# Replacements in a minibinder against ribosomal protein bS6

Target, small ribosomal subunit protein bS6 of Candidatus Karelsulcia muelleri: MDFKSACYETLIVISPTVSAEEKNKILYNVETFLKREGEILYIVNWGKKKLAYFINKKKYGLFYIFYCKILKTSVKKIAKQITQNENIIRFLIIKITKKSKYYLDERFNIILNKRNND

Starting binder, 66 residues: DDDKLELYDSADGDKLFIGGTLLLFLPGSAADDPDAPPRRVPLRFTADTDSAEVRRAILDRLIAPQ

Predicted structure:
Amino acid sequence: MDFKSACYETLIVISPTVSAEEKNKILYNVETFLKREGEILYIVNWGKKKLAYFINKKKYGLFYIFYCKILKTSVKKIAKQITQNENIIRFLIIKITKKSKYYLDERFNIILNKRNND
Amino acid sequence: DDDKLELYDSADGDKLFIGGTLLLFLPGSAADDPDAPPRRVPLRFTADTDSAEVRRAILDRLIAPQ
């Protein structure tokens, strides 16, 4: 019962005004941090998207999603460290429920099957 | 329980569960006023709600329609 892991979706939104170099440093720091607490399963780059409202006077954000398996007791620490980066203007950490975990596995299988058929 | 919904959202700073229902506060505002204060919208989910549904509800209110 101690040290249970779960699957989490960590979405971060990076300020659109950062340089490519600063963006890469932010991503590297987040990745390193998640790897300390567990395992990164998949990373999605959603690119630049227009926000429905302004965040920190920004109308756009750079969206990245990390799918990870991490200790449940580490999630608050991860949230606190993401908060310390002022160029991450929004984040969400959502535990993936059993239904969503099955869908994520199907998505990986679907991607692999399509590549085989291509 | 591994089946239960957990959420950390920078807009709230903490996750919130109320019994078997998650009351999610999402920032909202007048669309094109950078000085408008964020508006919170209560969304009702249970701890058994699929995380993909919660994610979609949040993203629909975060990303502008195409």

The binder's first strand paired with target residues 91–95. Its helix lay across the target's sheet, over W46, F63, L92 and I94, and ended beside the target's L51–Y53 loop. All structures and outcomes were computed predictions, not measurements. Each trial made replacements in the reference, the best binder so far.

## Trial 1: P34W/I63W

Binder loop residue P34 had rested on target F54, and I63 on target K49 and F63. The variant's affinity was estimated to be far below that of the reference. No reliable pose emerged. Either tryptophan may have been too bulky.

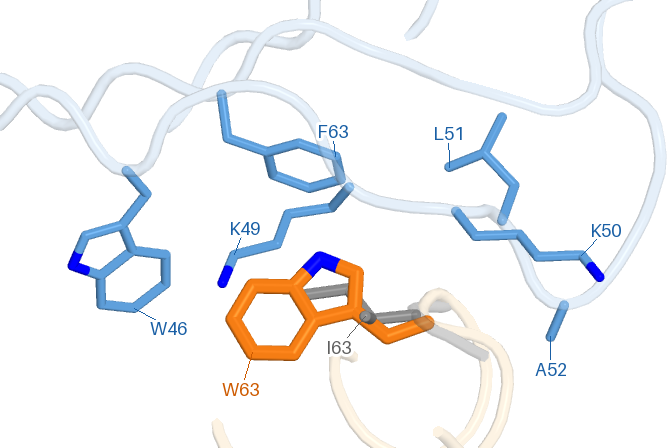
I63W near target K49 and F63, with the old side chain gray, the new one orange and target residues blue. The close-ups each come from a single predicted structure, whose polar contacts are dashed; the description keeps to bonds found in a majority of the models.

## Trial 2: Y8S/D35E/S51Y

Binder Y8 had covered target V75, K76 and A79; D35 had paired with target K57, and S51 had hydrogen-bonded to target T97 and S100. The replacements were expected to lower affinity. E35 kept the salt bridge and Y51 reached target E9 and I94, but S8 lost all steady contact, including the backbone bond to target I93. Removing the ring probably loosened the strand.

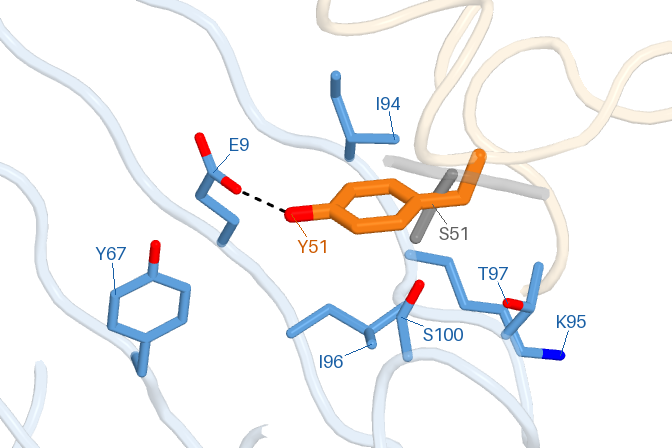
S51Y among target E9, I94, T97 and S100.

## Trial 3: D32E/R61F/L62V

Binder D32 had formed a salt bridge with target K59, R61 had grazed target A52 and Y53, and L62 had nestled among target L51, Y53 and F63. The variant was predicted to associate far less readily than the reference. Its placement was uncertain. Valine, shorter and less suited to helices, may have fitted that hydrophobic patch poorly.

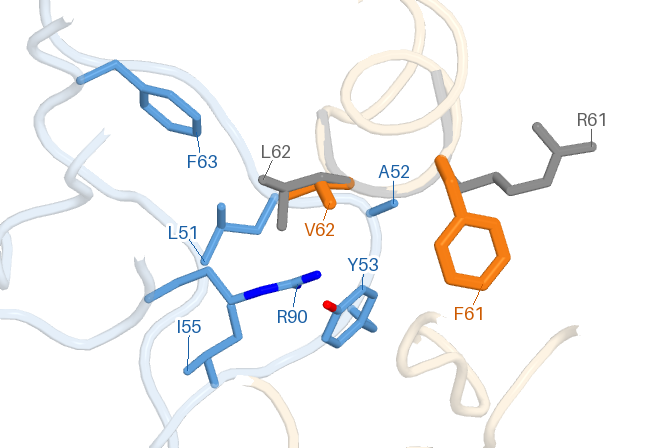
L62V and R61F beside target L51, Y53 and F63.

## Trial 4: A52E/R55F

In the binder helix, A52's backbone had bonded to target S100, while R55 had paired with target E9 and lain against W46 and I94. Predicted binding remained about the same, and the reference stayed. E52 kept the backbone bond. F55 reached target L11, I65 and L92, so hydrophobic packing perhaps offset the lost salt bridge.

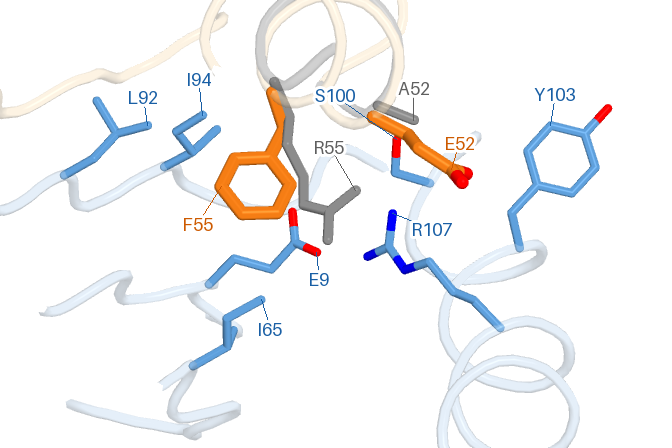
R55F and A52E with target E9, I65, L92 and S100.

## Trial 5: T21P/F25L/L26A

On the binder's second strand, T21 and F25 had lacked steady contacts, and L26 had brushed target R90. The replacements appeared to leave predicted affinity higher, and this variant became the reference. L25 now lay on target Y53, binder P27 moved to target A52, and binder L59 reached target L11. The strand may have settled more favorably, though no replacement was tested alone.

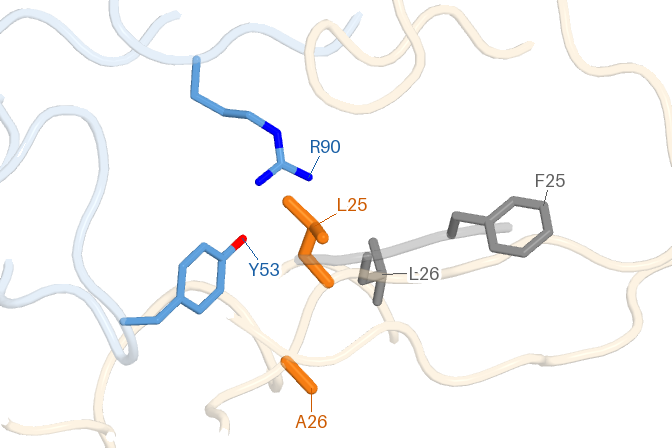
F25L and L26A near target Y53 and R90, with the old binder overlaid on the new pose.

## Trial 6: K4R/L25P/R61A

Binder K4's backbone had bonded to target K95, L25 had rested on target Y53, and R61 had skimmed the same loop. Set against the reference, modelled binding was far inferior. R4 lost the bond, and P25 scarcely reached the target. Proline lacks a backbone amide hydrogen and may have disrupted the second strand.

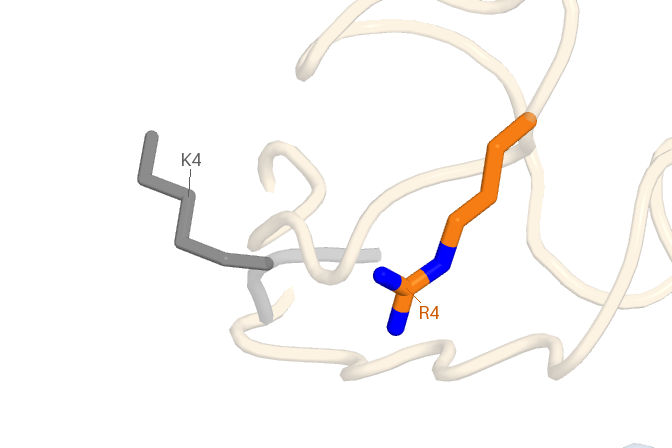
K4R, with the old binder overlaid on the new pose.

## Trial 7: K4T/A11Q

Binder K4 had held target K95 through its backbone, and A11 had touched target R90. Affinity was estimated to be close to that of the reference, which was retained. Both contacts survived, suggesting that neither needed the original side chain.

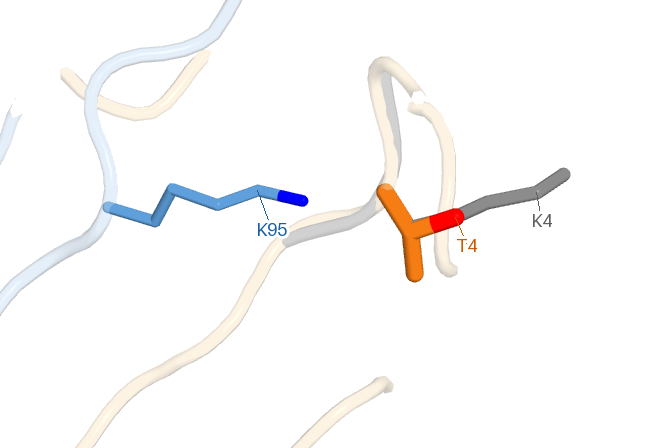
K4T beside target K95.

## Trial 8: I58G/L62I

Binder I58 had covered target L92, and L62 the target's L51/Y53/F63 patch. The pair was expected to lower affinity sharply. No dependable pose was found. Glycine removes packing and destabilizes helices, while isoleucine branches nearer the backbone than leucine; either could have unseated the helix.

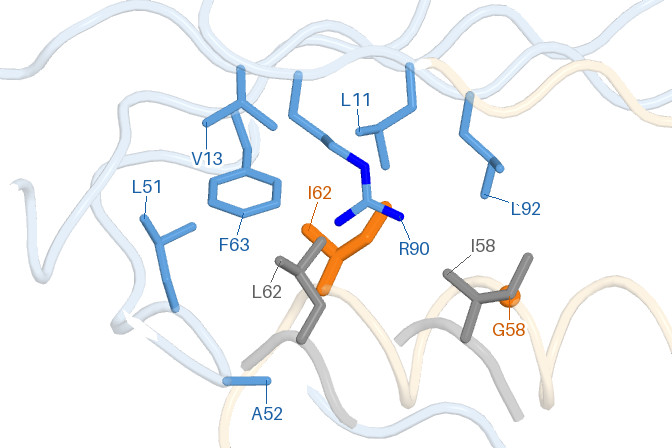
L62I and I58G near target L51, F63 and L92.

## Trial 9: D12Q/S51P/L62F

Binder D12 had made no lasting contact, S51 had bonded to target T97 and S100, and L62 had occupied its hydrophobic patch. The variant was predicted to associate more readily and became the reference. F62 additionally reached target V13, I55 and R90, while Q12 stayed free. P51 gave up the hydrogen bonds but still touched target T97, and binder A52 met target Y103. Broader packing or a proline-stiffened helix start could have helped.

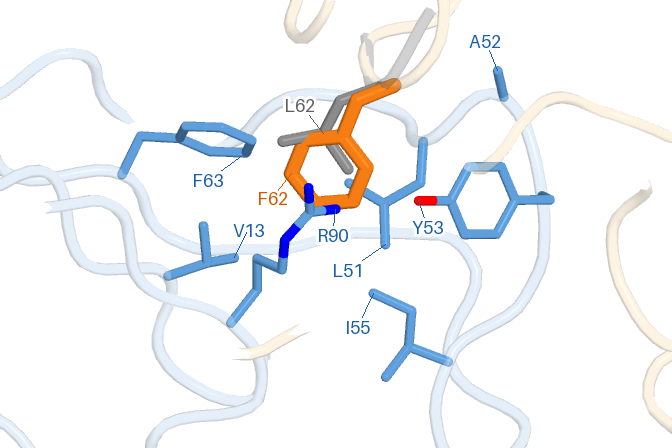
L62F among target V13, Y53, I55 and F63.

## Trial 10: S29P/F62L

Binder S29 had sat in a loop without a steady partner, and F62 had spanned the widened patch. Binding was predicted to improve, making this the reference. L62 resumed its narrower contacts, P29 gained none, and binder D48's backbone bonded to target K99. The ring's extra contacts were apparently dispensable, and proline may have steadied the loop.

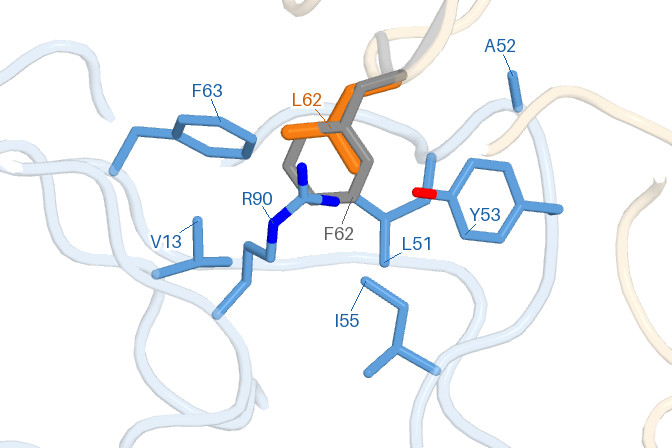
F62L among target L51, Y53 and F63.

## Trial 11: L7V/A47P

Binder L7 had leaned on target I94, while A47 had no regular partner. Predicted affinity seemed to stay where it was, and so did the reference. V7 still reached target I94, suggesting that a smaller, strand-friendly side chain sufficed.

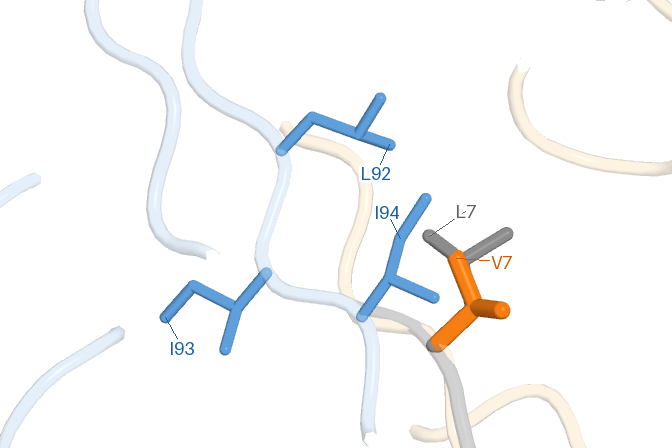
L7V beside target L92, I93 and I94.

## Trial 12: L7F/P29S/P51S

Binder L7 had touched target I94, P29 nothing consistently, and P51 target T97 and S100. Compared with the reference, computed binding was inferior. F7 kept its contact, and S51 hydrogen-bonded to target K95 and S100. The contacts did not explain the decline; losing both prolines may have cost rigidity.

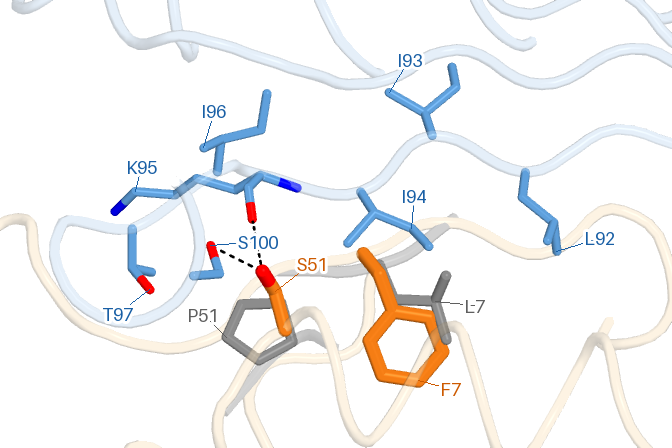
P51S and L7F near target I94, K95, T97 and S100.

## Trial 13: R39E/L43R

Neither R39 nor L43, on the binder's third strand, had steadily touched the target. Affinity was estimated to be far lower than that of the reference. The new residues also lacked contacts, yet the pose shifted and binder K4 and E6 lost their backbone bonds to target K95. The effect was presumably indirect, perhaps through the binder's fold.

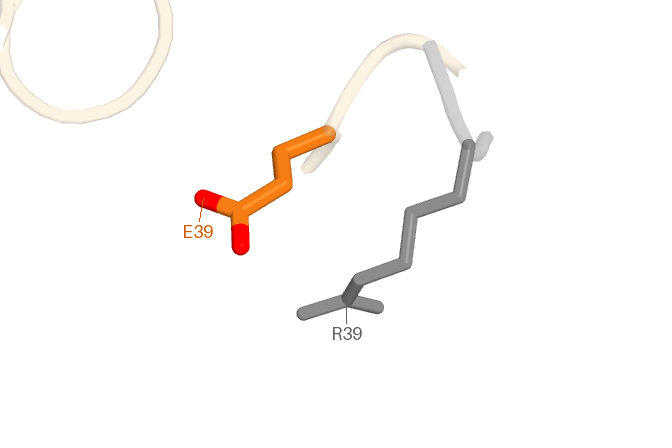
R39E, with the old binder overlaid on the new pose.

## Trial 14: L7V/I18T

Binder L7 had rested on target I94, and loop residue I18 had no stable contact. The replacements were expected to leave affinity intact and were not carried forward. V7 again preserved the packing, while T18 stayed unengaged.

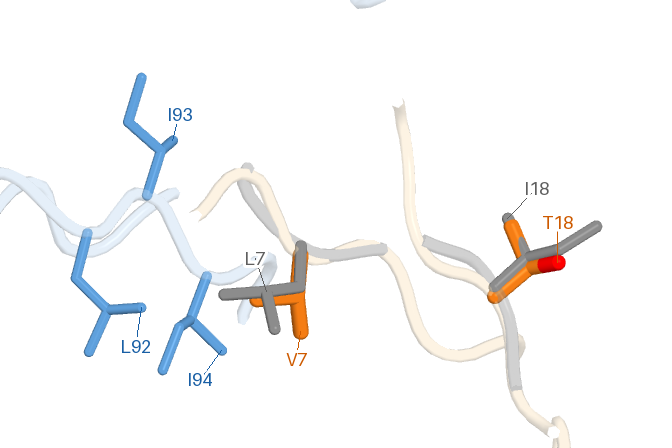
L7V and I18T, with target L92, I93 and I94.

## Trial 15: Y8Q/D35W/R55Y

Binder Y8 had covered target V75, K76 and A79, while D35 and R55 had paired with target K57 and E9, respectively. The variant was predicted to associate much less readily than the reference. Q8 kept its backbone bond but packed only against target A79. Both salt bridges disappeared, although Y55 hydrogen-bonded to target E9. Lost packing and charge pairing may have compounded each other.

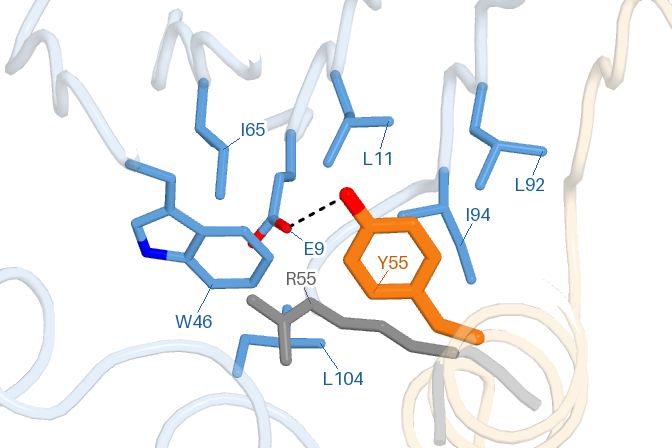
R55Y among target E9, L11, L92 and I94.

## Trial 16: E6S/D50W

Binder E6 had held target K95 by backbone bond and salt bridge, and hydrogen-bonded to target Y8; D50 had grazed target K99 and S100. Predicted binding deteriorated greatly against the reference. W50 lay on target K99, but S6 lost steady contact and the pose shifted. The glutamate had probably helped anchor the strand.

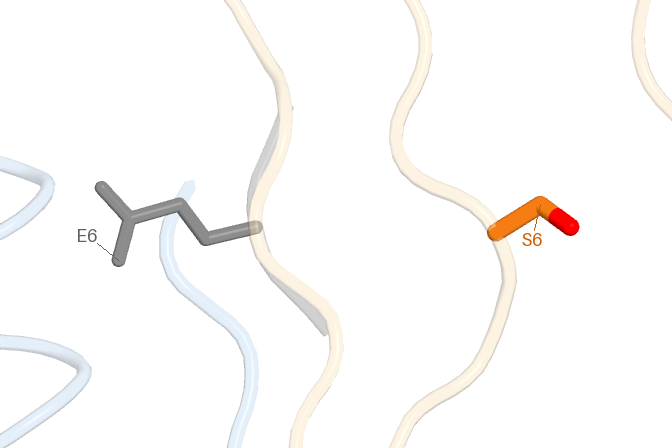
E6S, with the old binder overlaid on the new pose.

## The final design and what the target favors

The best design came from trial 10, carried D12Q/T21P/F25L/L26A/S29P/S51P, and was predicted to bind far better than the start.

Final binder: DDDKLELYDSAQGDKLFIGGPLLLLAPGPAADDPDAPPRRVPLRFTADTDPAEVRRAILDRLIAPQ

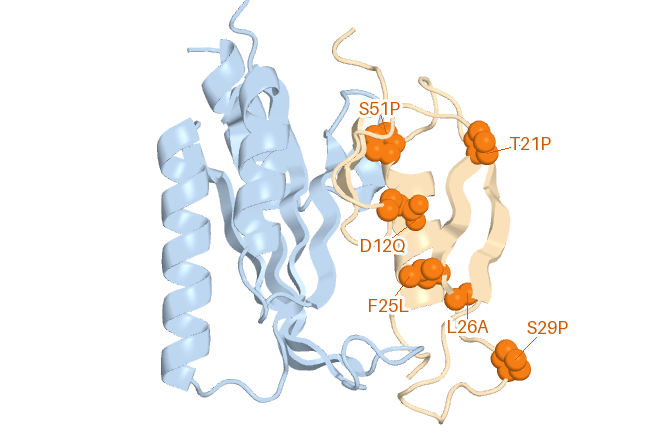
The final complex, with the target pale blue, the binder pale orange and side chains differing from the start as orange spheres.

The predictions favored a binder strand paired with target residues 91–95, with glutamate at position 6 for target K95, leucine or valine at 7 for target I94, and tyrosine at 8 against the target helix. On the binder helix, they favored hydrophobic residues at 58 and 59 and leucine at 62, where phenylalanine also fitted. Binder position 55 accepted arginine facing target E9 or phenylalanine on the sheet. Leucine at 25, against target Y53, and prolines at 21, 29 and 51 accompanied predicted gains.

The predictions disfavored variants with serine at binder position 6, serine or glutamine at 8, proline at 25, glycine at 58, valine or isoleucine at 62, tryptophans at 34 and 63, or altered charges on the third strand. Because replacements always came in groups, each single-position preference remains an inference.